# Mutating a minibinder against a DjlA domain protein

The target was the co-chaperone DjlA N-terminal domain-containing protein from Rhizobiales bacterium UBA3134: MGFDKTFSLLSRLIGGSSATFADDDPRTISTALLLRVAEADGVVAASENAVILNVIRRDFGLSARAANALALAGDKLAAETDDIALLVEQANRGLDAPGRLHLLDRLWQVTVVDDRVHEFEDNLVWRISDLLGVPVHERLAARQRAGKARQPR

The starting binder had 71 residues: HSMSEEEKLKEMREKTKEFIERIKRLYEILREAMSDGDEDEEEAIRAIKQFKFAYQLLTIEFIMMIEEALQ

Predicted complex (target, then binder):
């Protein structure tokens, strides 16, 4: 069974008959970027995946099944796209400036899920923010918002 | 308006049956993919990672549904 047929079967199993997400859908691309940041050091905890699922479900107004289907599509796109710059270029075509800033906030949110080493994730999010064309003062503000979320709760 | 204890138990049993069937289906898909697995190591690793992720998604969904039903 070929890889594309396997994905089709998995997508149907995970999301049911009504939930499909194309590679050029801004939601798929945004989800792929979130997953790439979560995998930046090569280790992804189940708790990180649960947070990403909650974020995309809430942000895109999806049912749990549709969010899982989106997560599977984003995972496939992330695995197929070696160059992060290509993924960000695709995101830029589908997002306006407020949407790019919103995505940046979500990318920072992923980096604060647990207290593991964040150097690779931090550097990757900063590079993505630059590729998104976010003005430097907005990048700094977004990073600071994420830092405030980490302060004692 | 809350569900009765009997209604909650019935819902949990139905969700568990569904989860079992979805895991069985996942296993069938994996088994078929591995039968075609004369492909290179890189394709096999990608397939295994994809099945791992799908398993996590099903498991997270099931846990969330059970926790909701218990409340």
């Amino acid at each position: 069974m070929g890889f594309d047929k396997t994905f089709s079967l998995l997508s149907r199993l995970i999301g049911g008959s009504s939930a499909t997400f194309a590679d050029d859908d801004p939601r798929t691309i945004s989800t792929a970027l979130l997953l790439r940041v979560a995998e930046a050091d090569g280790v992804v905890a189940a708790s990180e995946n649960a947070v990403i699922l909650n974020v995309i479900r809430r942000d895109f107004g999806l049912s749990a099944r549709a969010a899982n289907a989106l997560a599977l599509a984003g995972d496939k796109l992330a695995a197929e796209t070696d160059d992060i710059a290509l993924l960000v270029e695709q995101a830029n075509r589908g997002l306006d400036a407020p949407g790019r800033l919103h995505l940046l906030d979500r990318l920072w949110q992923v980096t604060v899920v647990d207290d593991r080493v964040h150097e690779f994730e931090d550097n990757l999010v900063w590079r993505i923010s630059d590729l998104l064309g976010v003005p430097v003062h907005e990048r700094l503000a977004a990073r600071q918002r994420a830092g405030k979320a980490r302060q004692p709760r | 308006h809350s569900m009765s204890e009997e209604e909650k138990l019935k819902e949990m049993r139905e969700k568990t049956k569904e989860f079992i069937e979805r895991i069985k289906r996942l296993y069938e898909i994996l088994r078929e993919a591995m039968s075609d697995g004369d492909e290179d190591e890189e394709e096999a690793i990608r397939a295994i990672k994809q099945f791992k992720f799908a398993y996590q998604l099903l498991t997270i969904e099931f846990i969330m549904m059970i926790e909701e039903a218990l409340q």

The mostly helical target site centred on hydrophobic Leu10, Leu13, Ile14 and Leu72, with polar Asn49, Arg65 and Asn68 also engaged. Two binder helices lay against it. Every structure and reported effect was computed rather than measured.

Each candidate was made from the best design so far, called the parent. Below, residues belong to the binder unless marked as the target's.

## Candidate 1

Arg46→Lys changed a residue that touched target Phe3 and formed a salt bridge with target Glu80. Predicted binding was on par with that of the parent, which stayed. Lysine kept only the Phe3 contact, suggesting that the bridge mattered little.

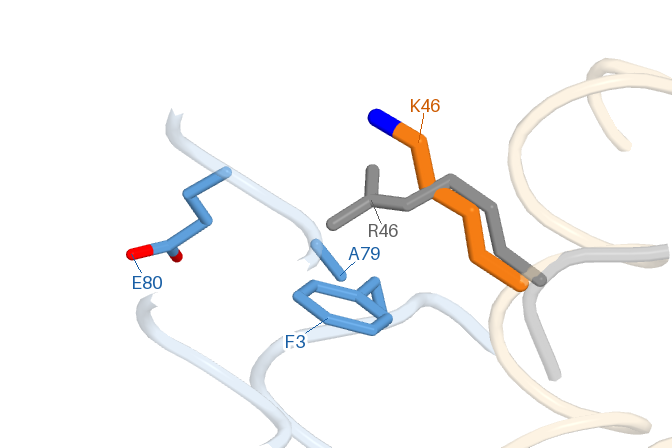
Arg46→Lys (old side chain gray, new orange) with target Phe3, Ala79 and Glu80 (blue). Here and below, any dashes link polar atoms that lie close in one sampled model; the text goes by what most predictions agree on, which may be fewer bonds.

## Candidate 2

Ala54→Lys lengthened a second-helix residue resting on target Ile14. Put simply, the binder was predicted to stick far less tightly, and the mutation was dropped. No reliable pose emerged; a long, charged side chain probably could not fit this hydrophobic spot.

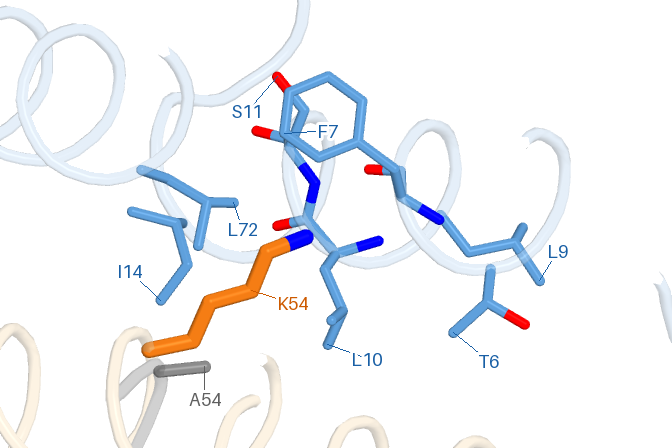
Ala54→Lys, laid onto the parent's pose, with target Leu10, Ile14 and Leu72.

## Candidate 3

In Arg25→Glu + Glu32→Lys + Glu39→Ile, only Arg25 had a firm partner, target Leu13. Set against the parent, this was an equivalent binder in the model and was not kept. Glu25 still met that leucine, so the contact apparently did not depend on charge.

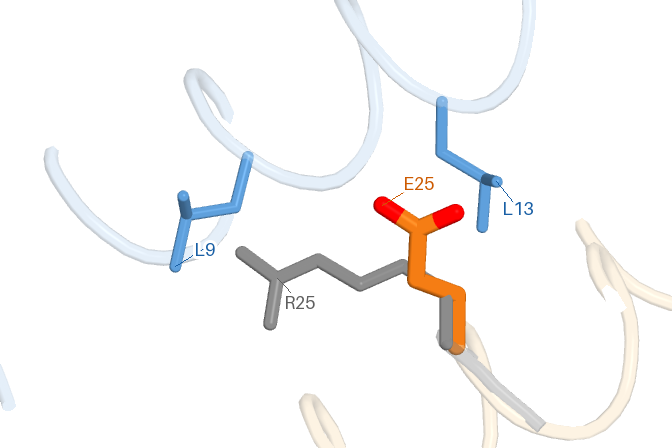
Arg25→Glu with target Leu9 and Leu13.

## Candidate 4

Glu18→Leu + Arg22→Tyr + Ala54→Glu altered, respectively, a salt bridge to target Arg65, hydrogen bonds to the backbone of target Leu13 and Ile14, and packing against target Ile14. The candidate was predicted to bind far worse than the parent and was discarded. It could not be placed reliably. Burying charge at position 54 may have contributed, though no mutation was isolated.

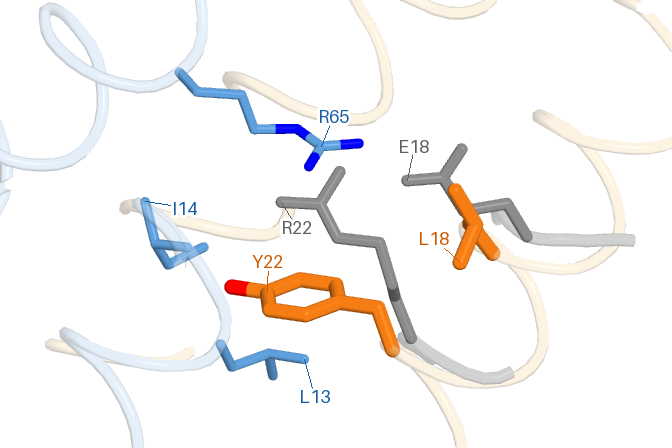
Arg22→Tyr + Glu18→Leu, laid onto the parent's pose, with target Leu13, Ile14 and Arg65.

## Candidate 5

Glu68→Asp shortened a second-helix residue with no lasting target contact. The modelled interface was plausibly as stable as before, and the parent stayed. Aspartate also found no partner, which probably explained the indifference.

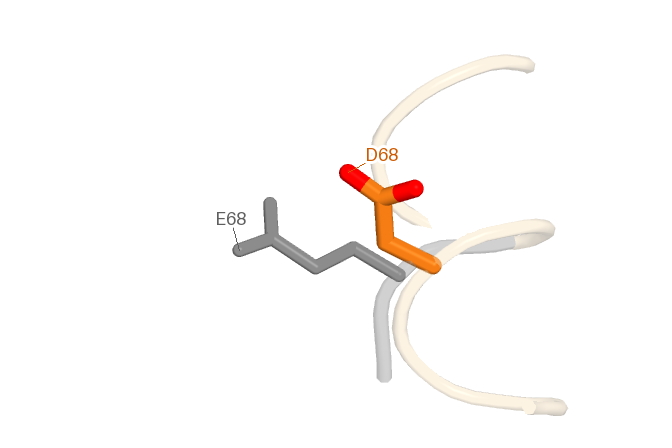
Glu68→Asp, with no target residue near enough to draw.

## Candidate 6

Ala47→Ser added a hydroxyl to a residue grazing target Phe3. According to the model, it likely had no effect on binding, and it was not kept. Serine likewise only grazed the ring and gained no hydrogen bond to the target.

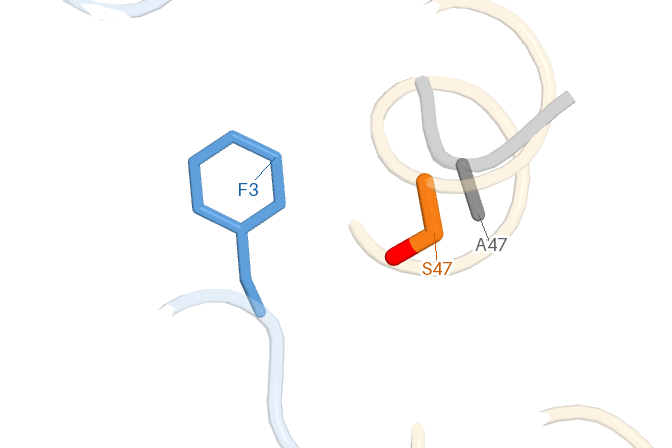
Ala47→Ser with target Phe3.

## Candidate 7

Asp36→Val + Arg46→Lys + Phe53→Asn came next. Asp36 had hydrogen-bonded to the backbone of target Met1, and Phe53 had nestled among target Leu35, Asn49, Ala71, Leu72 and Asp75. Computed binding was far weaker than that of the parent, which stayed. Val36 lost the backbone bond, and Asn53 made only a hydrogen bond to target Asp75. Since Lys46 alone had been neutral, suspicion fell on the other two, especially the lost aromatic ring.

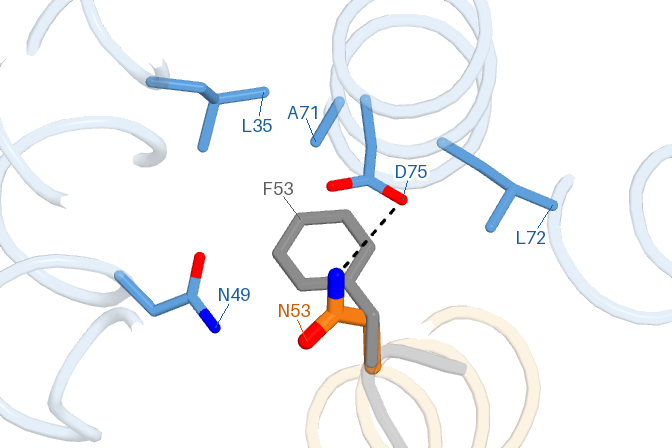
Phe53→Asn with target Leu35, Asn49, Ala71, Leu72 and Asp75.

## Candidate 8

In Ile29→Lys + Glu32→Arg + Met64→Leu, Ile29 had covered target Leu9 and Leu10, while the others made little or no contact. The candidate was expected to stick much less tightly and was dropped. Lys29 reached only target Leu9. Placing charge on this leucine patch was the likeliest cause, though untested alone.

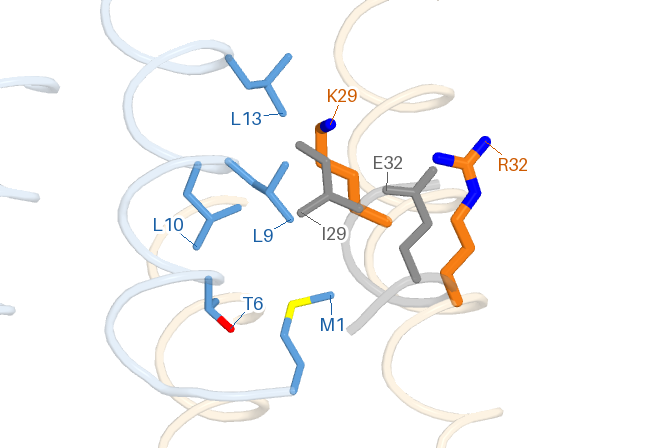
Ile29→Lys + Glu32→Arg with target Thr6, Leu9, Leu10 and Leu13.

## Candidate 9

Arg22→Trp replaced the first-helix arginine bonded to the backbone of target Leu13 and Ile14. Against the parent, it was a far weaker predicted binder and was rejected. Tryptophan touched only target Arg65, whose salt bridge with Glu18 also vanished. Arginine's ability to donate hydrogen bonds to backbone carbonyls probably outweighed repulsion from that nearby positive charge.

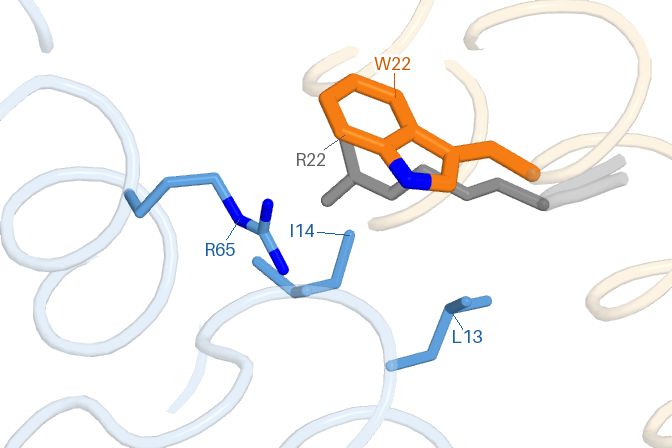
Arg22→Trp with target Leu13, Ile14 and Arg65.

## Candidate 10

Ala33→Val + Gln50→Met + Ile60→Leu spanned both helices. Ala33 had grazed target Thr6, Gln50 had touched target Phe3 and Leu10, and Ile60 had met target Asn49, Ala50 and Leu53. In predicted binding, the candidate was superior and became the parent.

Met50 added target Phe7, Leu72 and Lys76 to glutamine's partners, Val33 settled against target Met1 and Thr6, and Leu60 kept isoleucine's contacts. Fuller hydrophobic packing plausibly helped, but no single mutation could be credited.

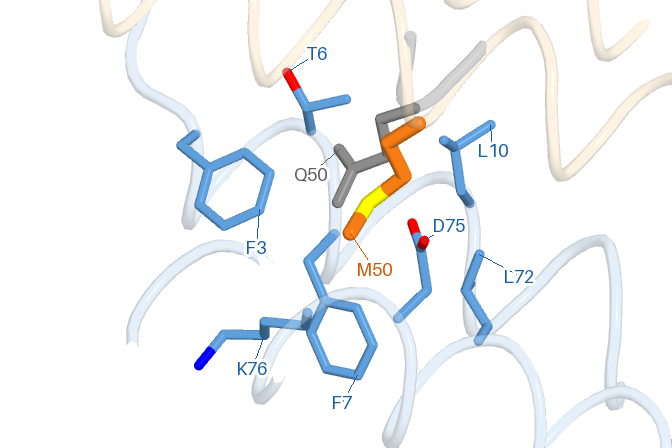
Gln50→Met with target Phe3, Phe7, Leu10, Leu72 and Lys76.

## Candidate 11

Glu43→Leu + Phe51→Gln + Leu60→Ile included a reversion at position 60. Glu43 had bonded to the backbone of target Phe3, and Phe51 had touched target Thr6 and Leu10. The computed interface seemed as stable as before, so the parent stayed. Leu43 lay against target Phe3, Gln51 retained target Leu10, and Ile60 matched leucine's contacts, suggesting tolerant positions.

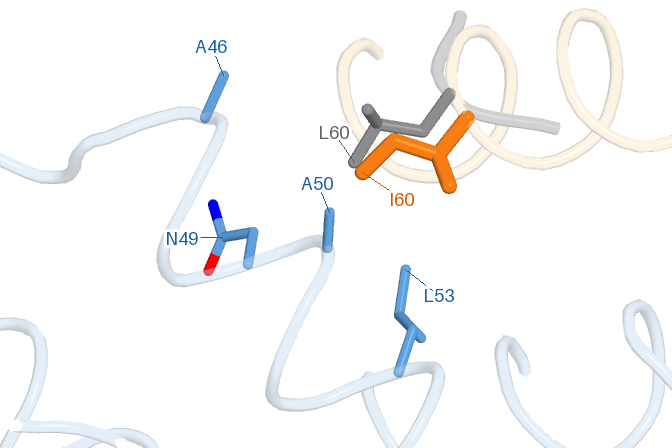
Leu60→Ile with target Ala46, Asn49, Ala50 and Leu53.

## Candidate 12

Ile29→Val + Phe51→Leu + Met64→Phe changed two residues on the target's leucine patch and one grazing target Asn54 and Arg57. The model indicated no likely effect on binding, and the parent stayed. Val29 lost target Leu13 and Leu51 lost target Thr6, but both still covered target Leu10, which perhaps sufficed.

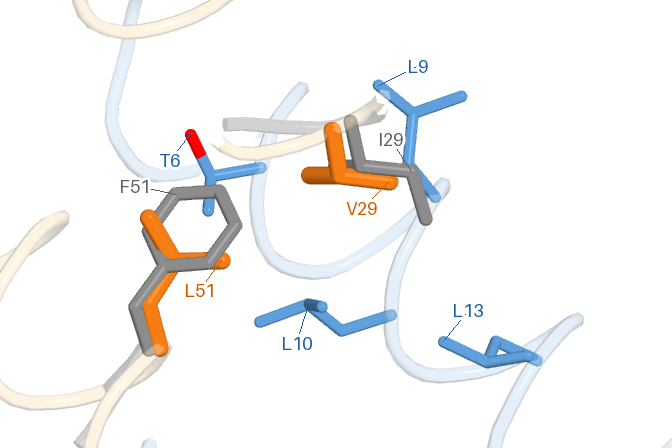
Ile29→Val + Phe51→Leu with target Thr6, Leu9, Leu10 and Leu13.

## Candidate 13

Lys15→Ala trimmed a first-helix residue with no persistent target contact. Predicted binding was stronger, and this candidate became the parent. Ala15 also stayed clear of the target, although Met64 now reached target Ala64. The contacts did not readily explain the gain; alanine's preference for helices was one possibility.

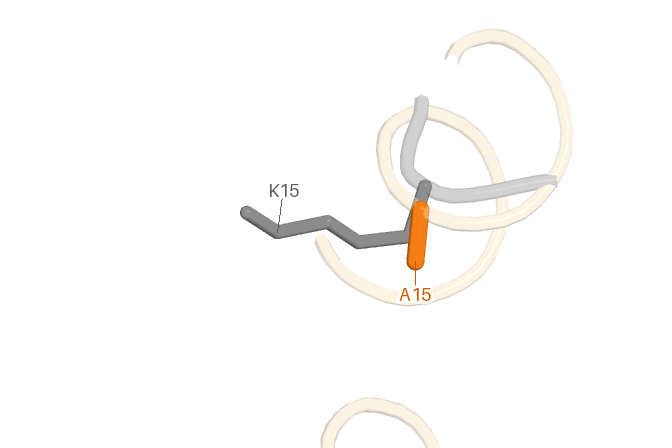
Lys15→Ala, with no target residue near enough to draw.

## Candidate 14

Arg22→Met + Ala44→Ile + Arg46→Tyr replaced the backbone-bonding arginine, an alanine grazing target Met1, and an arginine against target Phe3 and Ala79. In short, the binder was predicted to hold far less tightly and was discarded. Tyr46 kept both partners, Ile44 had none, and Met22 touched target Leu13 without hydrogen bonding. Those lost bonds were the probable cause, echoing Arg22→Trp.

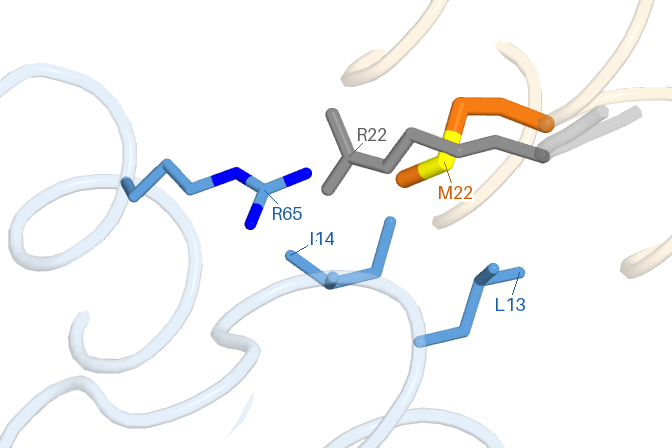
Arg22→Met with target Leu13, Ile14 and Arg65.

## Candidate 15

Before Glu18→Gln + Glu39→Val + Ala54→Ile, Glu18 had paired with target Arg65, loop residue Glu39 had bonded to the backbone of target Met1 and Gly2, and Ala54 had touched target Leu10 and Ile14. Beside the parent, this was a much weaker modelled binder and was dropped.

Gln18 made a hydrogen bond in place of the salt bridge, Val39 disengaged, and Ile54 additionally reached target Leu72. Glu32 and Glu43 also lost their hold near the target's N-terminus. Lost polar anchors or crowding at position 54 could have been responsible.

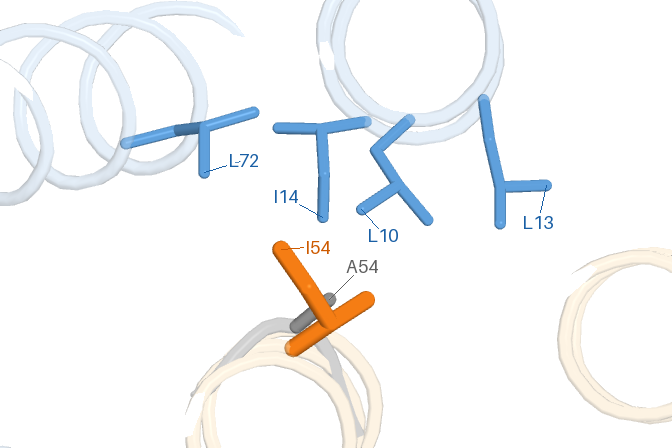
Ala54→Ile with target Leu10, Leu13, Ile14 and Leu72.

## Candidate 16

Glu39→Arg + Lys52→Leu + Glu61→Asp changed the same loop residue, a lysine grazing target Val44, and a glutamate bonded to target Arg65 and Asn68. Predicted binding was inferior to that of the parent, which stayed. Arg39 and Asp61 only brushed the target, and Leu52 made no lasting contact. Aspartate was perhaps too short, although the lost loop bonds could also have mattered.

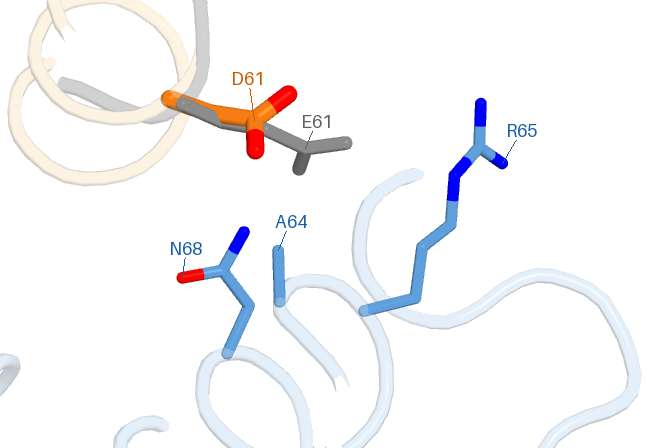
Glu61→Asp with target Ala64, Arg65 and Asn68.

## The resulting design

Candidate 13 had the best predicted binding, carrying Lys15→Ala + Ala33→Val + Gln50→Met + Ile60→Leu: HSMSEEEKLKEMREATKEFIERIKRLYEILREVMSDGDEDEEEAIRAIKMFKFAYQLLTLEFIMMIEEALQ

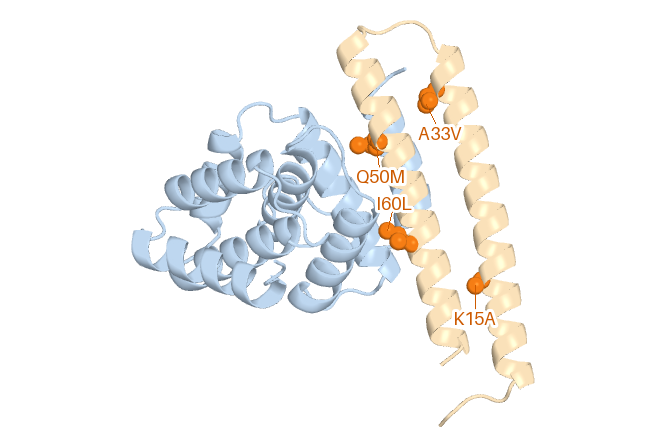
The final complex, with the target pale blue, the binder pale orange and the changed side chains as orange spheres.

## What the predictions favored

The clearest preferences, each supported by a single mutation, were arginine over tryptophan at position 22, where it bonded to the target backbone, and alanine over lysine at both 54, against target Ile14, and 15, outside the interface.

Grouped mutations suggested a hydrophobic face, with an aliphatic residue at 29, valine at 33, methionine at 50 and an aromatic ring at 53. Around it, the predictions tentatively favored glutamates at 18 and 61 for target Arg65, and at 39 for the target's N-terminal backbone. Positions 25, 46, 47, 51, 60 and 68 tolerated some change.

Predicted binding fell in candidates that put charge at 29, added charge or bulk at 54, removed the ring at 53, shortened Glu61 or gave up Arg22's hydrogen bonds, making these the changes to avoid.